# Antibody replacements against a NIPSNAP domain-containing protein

The target is a NIPSNAP domain-containing protein from Ketogulonicigenium vulgare: MILEITSYTPHDGMAEAVLAHRKRGCDVRAAMGLPRGDVYLLVDGTGPVVRWLCQYPDRAAFDADMAARALSPDFAVQREEMGKLIAGFSREVFTKE

The starting antibody Fv, numbered sequentially along each chain: VH: QVQLLESGAVLARPGTSVKISCKASGFDFISNLYHWVKQRPGQGLEWIGGNFPLLDKTMYDPKFQGRVTITADTSTSTVFMELSSLRSEDTAVYYCARDENDAFAYWGQGTLVTVSS VL: DIQMTQSPSSLSASVGDRVTITCKASQDVYFYLSWYQQKPEKAPKSLIYYINQLEDGVPSRFSGSGSGTDYTLTISSLQPEDFATYYCLQTLEVINTFGGGTKVEIK

This is the structural model for those sequences.
């Protein structure tokens, strides 16, 4: 099992816009036949306030999802639009032990 | 371990063709995006193109389109680059790389192609 | 296509120096910028992806920053093994583009 986490730090005043945009990103994923994942908002602690989490059965499934996103014009639009709203981005990938 | 093992050095004549290979191991071959990168002696890196075997999709930098063919063979877990109508400026090291996190995380050792006059 | 311009093309530095290398894009590449180290006769090695995320095993003296069109690789305290050529790469577009490289030489 693979867990992907992407983390978004909004520009000042943009947290709701980032949240809404990431939810629309889940719709783009669903339209491509990819897992939607889940969007989370930080309520306690420090760090990026919006996160998206998605599970994959194995590494091959995660790698194929990443390659499909890289070649998608619709995802290129999503990446560019999100880029305008955020001051920070990161991706982390975990294996379930 | 992730490994990309390229074919050996090639000495070629102008006007001929060369086909070099990049054999992948340690991961699922068809589920990954591969890249080819050129480096002339003493020069910087140039992206040539890429291939995603699962979708049989290939992309090229326009300046290489027409002379370069990138292919994949899933039965041997190998990506190929063929360069035709060789010229002296094609003398270079050619690297394959595997995409990860929108970066070229793993690299082959490079294949020297020398085009002699 | 997006053009990447690195500066300086070369620099001389001593062990222990703070080194800064700049990459300028012809348009915003947002977070789709990575950094590579290449030693003579060796393949490039990935250092940093998404502007500032270190690859596994890369020493913490390497850091990346930037926004808009201007991106920076910093080596906080240069070590003997850091004398190399450094490249940036944009991957926002399908057609990927490297910067021209910055050679870091011993003073």
């Amino acid at each position: 099992m693979i867990l992907e986490i992407t983390s978004y730090t909004p520009h000042d005043g943009m947290a709701e816009a980032v949240l809404a945009h990431r939810k629309r990103g889940c719709d783009v994923r669903a339209a491509m036949g990819l897992p939607r994942g889940d969007v989370y908002l930080l309520v306690d602690g420090t760090g990026p306030v919006v996160r998206w989490l998605c599970q994959y059965p194995d590494r091959a499934a995660f790698d194929a999802d990443m390659a499909a996103r890289a070649l998608s014009p619709d995802f290129a639009v999503q990446r560019e639009e999100m880029g305008k709203l955020i001051a920070g981005f990161s991706r982390e990938v975990f294996t379930k032990e | 371990q992730v490994q990309l093992l390229e074919s050996g050095a090639v000495l070629a004549r102008p006007g001929t063709s060369v086909k070099i290979s990049c054999k992948a191991s340690g991961f699922d071959f068809i589920s990954n995006l591969y890249h080819w990168v050129k480096q002339r002696p003493g020069q910087g890196l140039e992206w040539i193109g890429g291939n995603f075997p699962l979708l049989d999709k290939t992309m090229y930098d326009p300046k290489f389109q027409g002379r370069v063919t990138i292919t994949a063979d899933t039965s041997t877990s190998t990506v190929f680059m063929e360069l035709s109508s060789l010229r002296s400026e094609d003398t270079a090291v050619y690297y394959c790389a595997r995409d990860e996190n929108d970066a070229f995380a793993y690299w082959g050792q490079g294949t020297l192609v020398t085009v002699s006059s | 296509d997006i053009q990447m311009t690195q500066s300086p093309s070369s620099l001389s530095a001593s062990v222990g120096d703070r080194v800064t290398i700049t990459c300028k894009a012809s348009q915003d590449v947002y977070f789709y910028l990575s950094w590579y180290q290449q030693k003579p006769e060796k393949a490039p090695k990935s250092l940093i992806y998404y502007i500032n995320q270190l690859e596994d095993g890369v020493p913490s003296r390497f850091s990346g920053s930037g926004s808009g069109t201007d991106y920076t690789l910093t080596i906080s305290s240069l070590q003997p093994e850091d004398f190399a050529t450094y490249y940036c790469l944009q991957t926002l577009e399908v057609i990927n583009t490297f910067g021209g490289g910055t050679k870091v030489e011993i003073k």

All structures and effects described here come from computation, not from experiment.

## Step 1: VH Leu54Ile and VL Tyr50Asp

Problem: Are VH Leu54Ile and VL Tyr50Asp predicted to hurt or help binding relative to the parent, the best design so far?

Solution: They hurt, so the parent stays. In CDR-L2, VL Tyr50 lies against target Phe89 and Arg91 and hydrogen-bonds to the arginine. Aspartate only grazes Arg91, probably too short to exploit its opposite charge. In CDR-H2, VH Ile54 loses leucine's faint contact with target Ala64. Either replacement could be responsible.

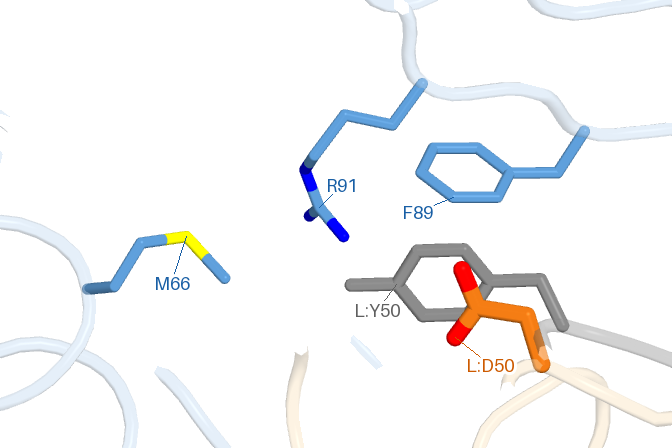
VL Tyr50Asp near target Met66, Phe89 and Arg91, with the old side chain gray, the new one orange and target residues blue. Here and below, any dashes link polar atoms that lie close in one sampled model; the text goes by what most predictions agree on, which may be fewer bonds.

## Step 2: VH Asp102Tyr and VL Tyr32Arg

Problem: Does predicted binding drop with VH Asp102Tyr and VL Tyr32Arg?

Solution: Yes, sharply, and the parent stays. VH Asp102 in CDR-H3 forms salt bridges with target Arg79 and Arg91, while VL Tyr32 in CDR-L1 rests on Arg79. The variant cannot be placed reliably, so its contacts are unknown. Removing a negative charge and adding a positive one beside these arginines plausibly causes repulsion.

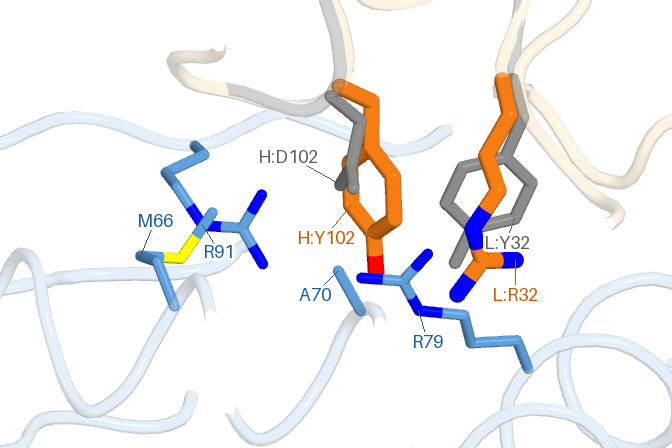
VH Asp102Tyr and VL Tyr32Arg, overlaid on the parent's pose, near target Arg79 and Arg91.

## Step 3: VH Asn32Gln and VH Asp99Ser

Problem: What do VH Asn32Gln and VH Asp99Ser do to predicted affinity?

Solution: They raise it, and this variant becomes the parent. In CDR-H1, VH Asn32 touches target Asp63; glutamine, one carbon longer, keeps that contact and adds a hydrogen bond. VH position 99 in CDR-H3 has no consistent target contact before or after. Elsewhere, VL Val94 gains target Pro73, while VH Asp102 loses its salt bridge to target Arg79. The new hydrogen bond may explain the gain, but the serine could contribute indirectly.

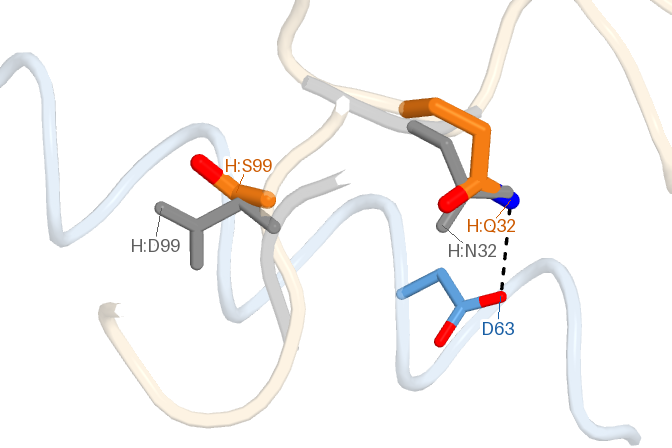
VH Asn32Gln and VH Asp99Ser, shown with target Asp63.

## Step 4: VL Phe31Gln

Problem: What is the predicted effect of VL Phe31Gln on binding?

Solution: Negative, and strongly so; the parent stays. This CDR-L1 phenylalanine covers target Ile86, Gly88 and Phe89, whereas glutamine reaches only Phe89. A polar amide seems a poor match for this nonpolar patch.

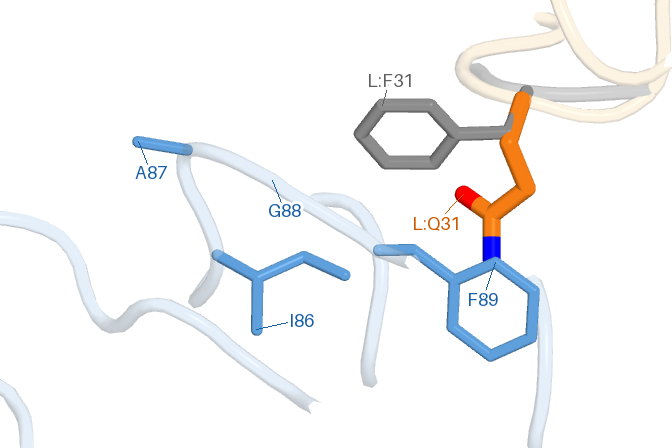
VL Phe31Gln beside target Ile86, Ala87, Gly88 and Phe89.

## Step 5: VH Leu33Lys and VH Leu54Glu

Problem: Should we expect VH Leu33Lys and VH Leu54Glu to hurt or help binding?

Solution: They hurt badly, so the parent stays. VH Leu33 in CDR-H1 sits against target Ala67 and Leu71, and VH Leu54 brushes target Ala64. No trustworthy arrangement emerges for the variant. Both replacements bring charge toward a nonpolar helix face, which probably cannot compensate for the water that charged groups must shed.

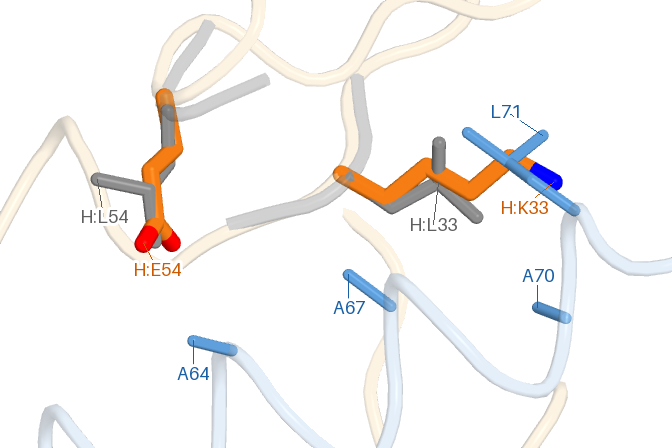
VH Leu33Lys and VH Leu54Glu, overlaid on the parent's pose, near target Ala64, Ala67 and Leu71.

## Step 6: VL Leu92Trp and VL Val94Tyr

Problem: With VL Leu92Trp and VL Val94Tyr, does modelled binding fall?

Solution: Yes, steeply, and the parent stays. In CDR-L3, VL Trp92 keeps leucine's contacts with target Arg79 and Glu80 but loses a backbone hydrogen bond to Arg79. VL Tyr94 keeps valine's contacts with target Leu71 and Pro73, adds Ala70, and hydrogen-bonds to the backbone of Leu71 and Ser72. Meanwhile, VH Leu33 loses target Ala67, and VH Lys57 loses its hydrogen bond to the target Leu71 backbone. The larger rings may make their contacts at their neighbors' expense.

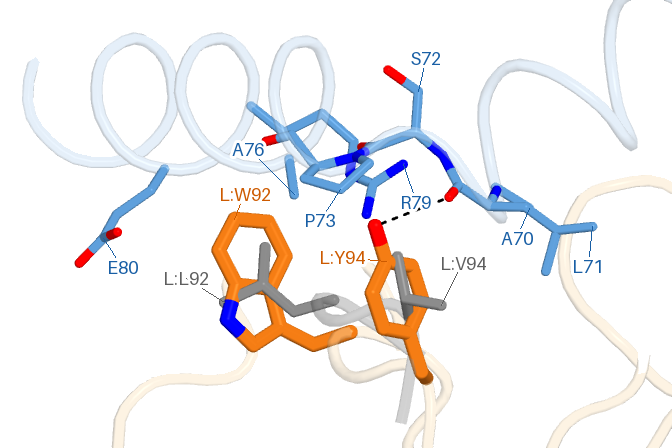
VL Leu92Trp and VL Val94Tyr near target Leu71, Pro73, Arg79 and Glu80.

## Step 7: VL Tyr30Ile

Problem: How does computed affinity respond to VL Tyr30Ile?

Solution: It rises, making this variant the parent. The CDR-L1 tyrosine spans target Glu80, Gly83 and Lys84, while isoleucine touches only Gly83. Next door, VL Phe31 trades target Ile86 for Ser90. The contacts do not readily explain the gain, though a compact nonpolar side chain may sit more comfortably over the helix at glycine.

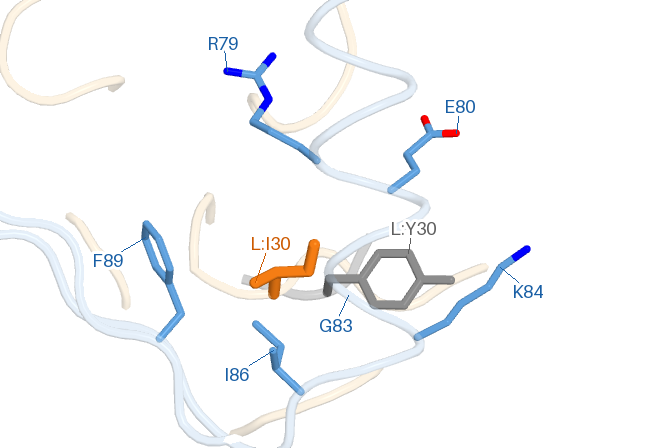
VL Tyr30Ile beside target Glu80, Gly83 and Lys84.

## Step 8: VL Phe31Leu

Problem: Which word describes the predicted effect of VL Phe31Leu on binding?

Solution: Neutral, so the parent stays. Leucine touches target Phe89 and Ser90, just as phenylalanine now does. VL Tyr32 gains hydrogen bonds to target Arg79 and Arg91, while VL Leu92 loses its backbone bond to Arg79. Together with step 4, this suggests that VL position 31 needs nonpolar character more than an aromatic ring.

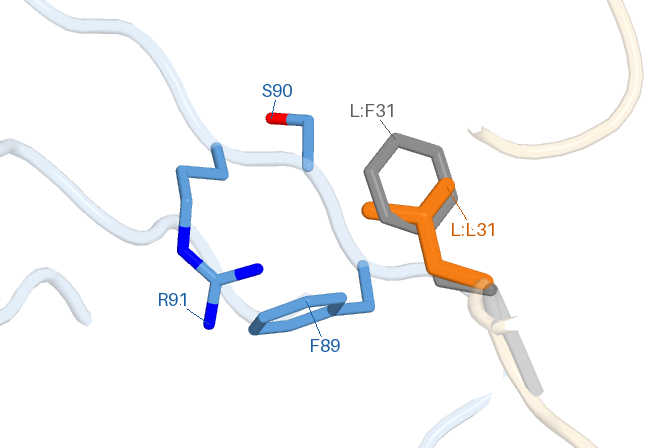
VL Phe31Leu beside target Phe89, Ser90 and Arg91.

## Step 9: VH Phe52Tyr and VL Tyr32Phe

Problem: Do VH Phe52Tyr and VL Tyr32Phe hurt or help predicted binding?

Solution: They hurt considerably, and the parent stays. In CDR-H2, VH Tyr52 keeps phenylalanine's contacts with target Ala64, Ala67 and Ala68, adds Leu71, and hydrogen-bonds to the Ala64 backbone. VL Phe32 still rests on target Arg79, but VL Leu92 loses its backbone bond there. These contacts hardly explain so large a decline. The added hydroxyl may crowd the helix, or the removed one may matter near the arginine.

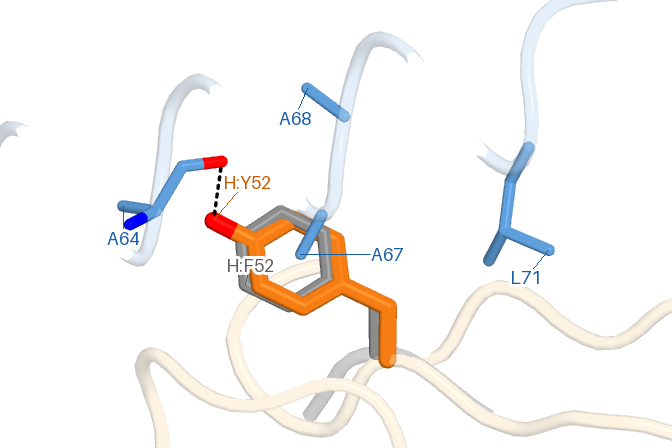
VH Phe52Tyr against target Ala64, Ala67, Ala68 and Leu71.

## Step 10: VH Phe52Leu and VL Phe31Val

Problem: Does the variant with VH Phe52Leu and VL Phe31Val show a drop in predicted binding?

Solution: No, it climbs, and this variant becomes the parent. VH Leu52 keeps target Ala67 and Ala68 but gives up Ala64. VL Val31 keeps target Phe89 but gives up Ser90. VL Tyr32 gains a hydrogen bond to target Arg79 as VL Leu92 loses one, an exchange that brought no net benefit in step 8. Smaller nonpolar side chains may fit more easily, though neither replacement can be credited alone.

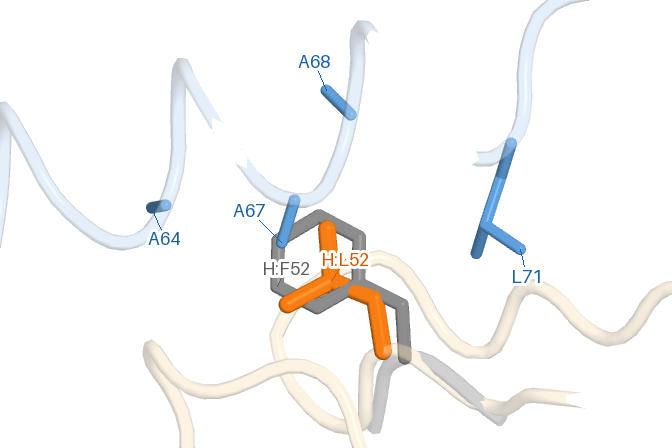
VH Phe52Leu against target Ala64, Ala67, Ala68 and Leu71.

## Step 11: VH Ser31Thr

Problem: What does VH Ser31Thr do to the expected affinity?

Solution: Nothing meaningful; it holds steady and the parent stays. Both residues at this CDR-H1 position touch target Ala60 and Ala64 and form a backbone-to-backbone hydrogen bond with Ala64. The extra methyl group appears to be tolerated without adding anything useful.

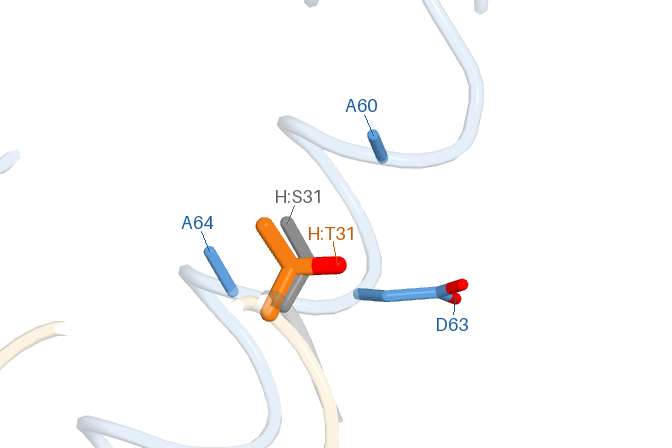
VH Ser31Thr beside target Ala60, Asp63 and Ala64.

## Step 12: VL Leu92Val and VL Val94Thr

Problem: How do VL Leu92Val and VL Val94Thr affect modelled binding?

Solution: Negatively, so the parent stays. VL Val92 regains the backbone hydrogen bond to target Arg79 but loses leucine's packing against Arg79 and Glu80. VL Tyr32 also loses its hydrogen bond to Arg79. VL Thr94 keeps valine's contacts with target Leu71, Ser72 and Pro73, but brings a hydroxyl to a largely nonpolar spot. Either the reduced packing or the added polarity could be costly.

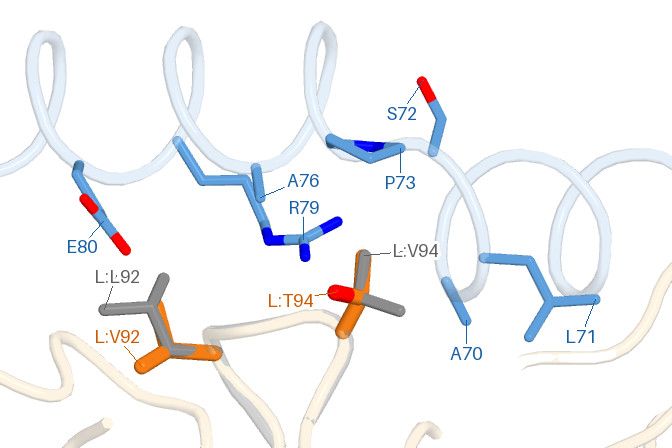
VL Leu92Val and VL Val94Thr near target Leu71, Pro73, Arg79 and Glu80.

## Step 13: VH Leu54Arg and VL Tyr32Glu

Problem: Are VH Leu54Arg and VL Tyr32Glu expected to hurt or help binding?

Solution: They hurt greatly, and the parent stays. VL Glu32 forms a salt bridge with target Arg79 in place of tyrosine's hydrogen bond and ring contact. VH Arg54 presses against target Ala64, which leucine only skims. The salt bridge may not make up for the lost ring, or the new arginine may be unwelcome on a nonpolar surface.

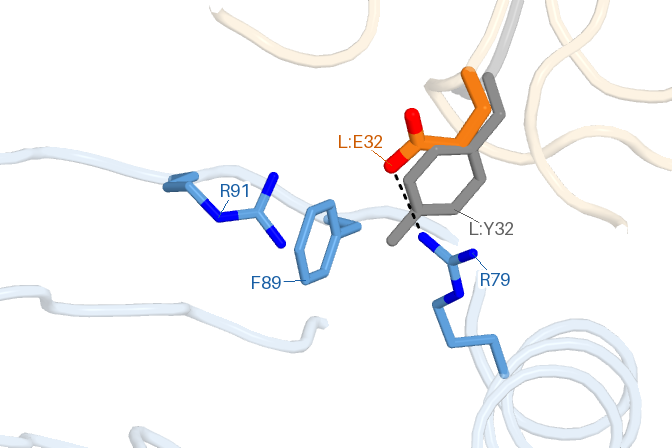
VL Tyr32Glu near target Arg79, Phe89 and Arg91.

## Step 14: VH Ser31Phe and VH Leu54Phe

Problem: Does computed binding drop with VH Ser31Phe and VH Leu54Phe?

Solution: Yes, it drops, so the parent stays. VH Phe31 still touches target Ala60 and Ala64 but loses the backbone hydrogen bond that serine and threonine both keep. VH Phe54 finds no lasting target contact, losing leucine's light touch on Ala64. Bulk at VH position 31 may push the loop away from the helix, though the two effects cannot be separated.

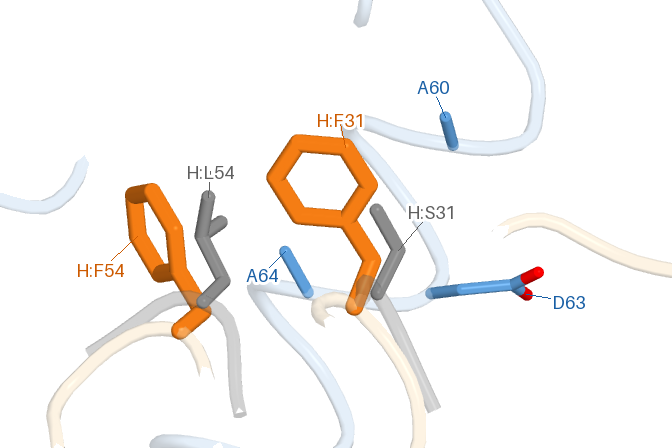
VH Ser31Phe and VH Leu54Phe near target Ala60, Asp63 and Ala64.

## Step 15: VH Lys57Phe and VL Tyr32Asp

Problem: What happens to predicted affinity with VH Lys57Phe and VL Tyr32Asp?

Solution: It falls a long way, and the parent stays. VH Lys57 in CDR-H2 lies along target Leu71 and hydrogen-bonds to its backbone, a bond that a phenyl ring cannot supply. Aspartate at VL position 32 lacks the ring and reach that tyrosine brings to target Arg79. The variant's placement is too uncertain to read contacts from, so both explanations are tentative.

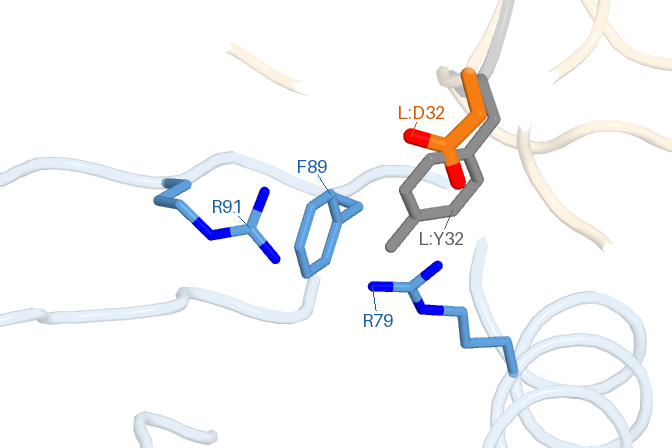
VL Tyr32Asp, overlaid on the parent's pose, near target Arg79, Phe89 and Arg91.

## Step 16: VH Leu33Phe and VL Asp28Ile

Problem: What verdict sums up the predicted effect of VH Leu33Phe and VL Asp28Ile on binding?

Solution: Negative, by a wide margin; the parent stays. VH Phe33 keeps leucine's contacts with target Ala67 and Leu71 and adds Ala70, but VH Lys57 loses its hydrogen bond to the Leu71 backbone. In CDR-L1, VL position 28 only grazes target Gly83 before and after. Crowding around Leu71 is a plausible cause, although removing the aspartate could also matter.

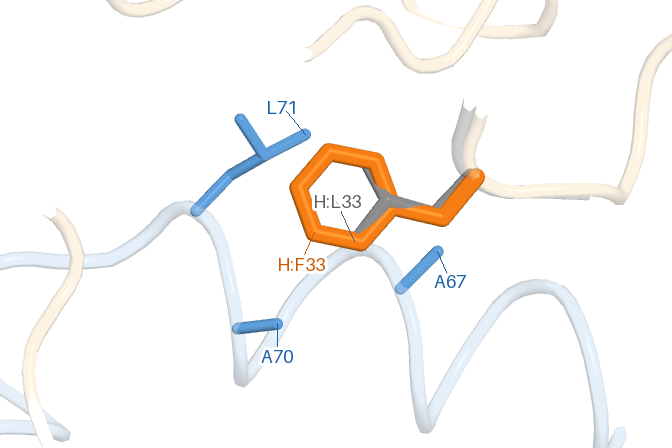
VH Leu33Phe against target Ala67, Ala70 and Leu71.

## The final design

The best design is the one from step 10, carrying VH Asn32Gln, Phe52Leu and Asp99Ser with VL Tyr30Ile and Phe31Val. It is predicted to bind far better than the starting antibody, and its interface is modelled with confidence.

Its sequence is: VH: QVQLLESGAVLARPGTSVKISCKASGFDFISQLYHWVKQRPGQGLEWIGGNLPLLDKTMYDPKFQGRVTITADTSTSTVFMELSSLRSEDTAVYYCARSENDAFAYWGQGTLVTVSS VL: DIQMTQSPSSLSASVGDRVTITCKASQDVIVYLSWYQQKPEKAPKSLIYYINQLEDGVPSRFSGSGSGTDYTLTISSLQPEDFATYYCLQTLEVINTFGGGTKVEIK

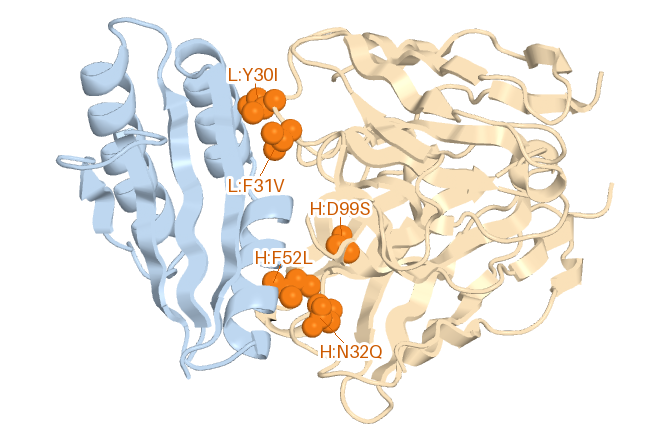
The whole final complex, with the target pale blue, the binder pale orange and side chains that differ from the start as orange spheres.

## What this target wants from a binder

Along the target helix from Ala60 to Leu71, the predictions favor modest side chains: serine or threonine at VH 31 and leucine at VH 33 and 52. Polar partners complete this face, with VH Gln32 bonding to target Asp63 and VH Lys57 to the target Leu71 backbone.

Around target Gly83 and Phe89, they favor compact nonpolar residues, isoleucine at VL 30 and valine at VL 31. VL Val94 suits target Leu71 to Pro73, and VL Leu92 suits target Arg79 and Glu80.

At the target's arginines, they favor keeping VL Tyr32 on Arg79, with VL Tyr50 and VH Asp102 on Arg91. Every variant lacking VL Tyr32 fares far worse, although each also carries another replacement.

The predictions disfavor glutamine at VL 31 and, less certainly because the replacements come in pairs, charge against the nonpolar helix face, acids in place of the arginine-facing tyrosines, and large rings at VH 31 and 33 or VL 92 and 94. On this target, extra contacts alone are a poor guide to predicted binding.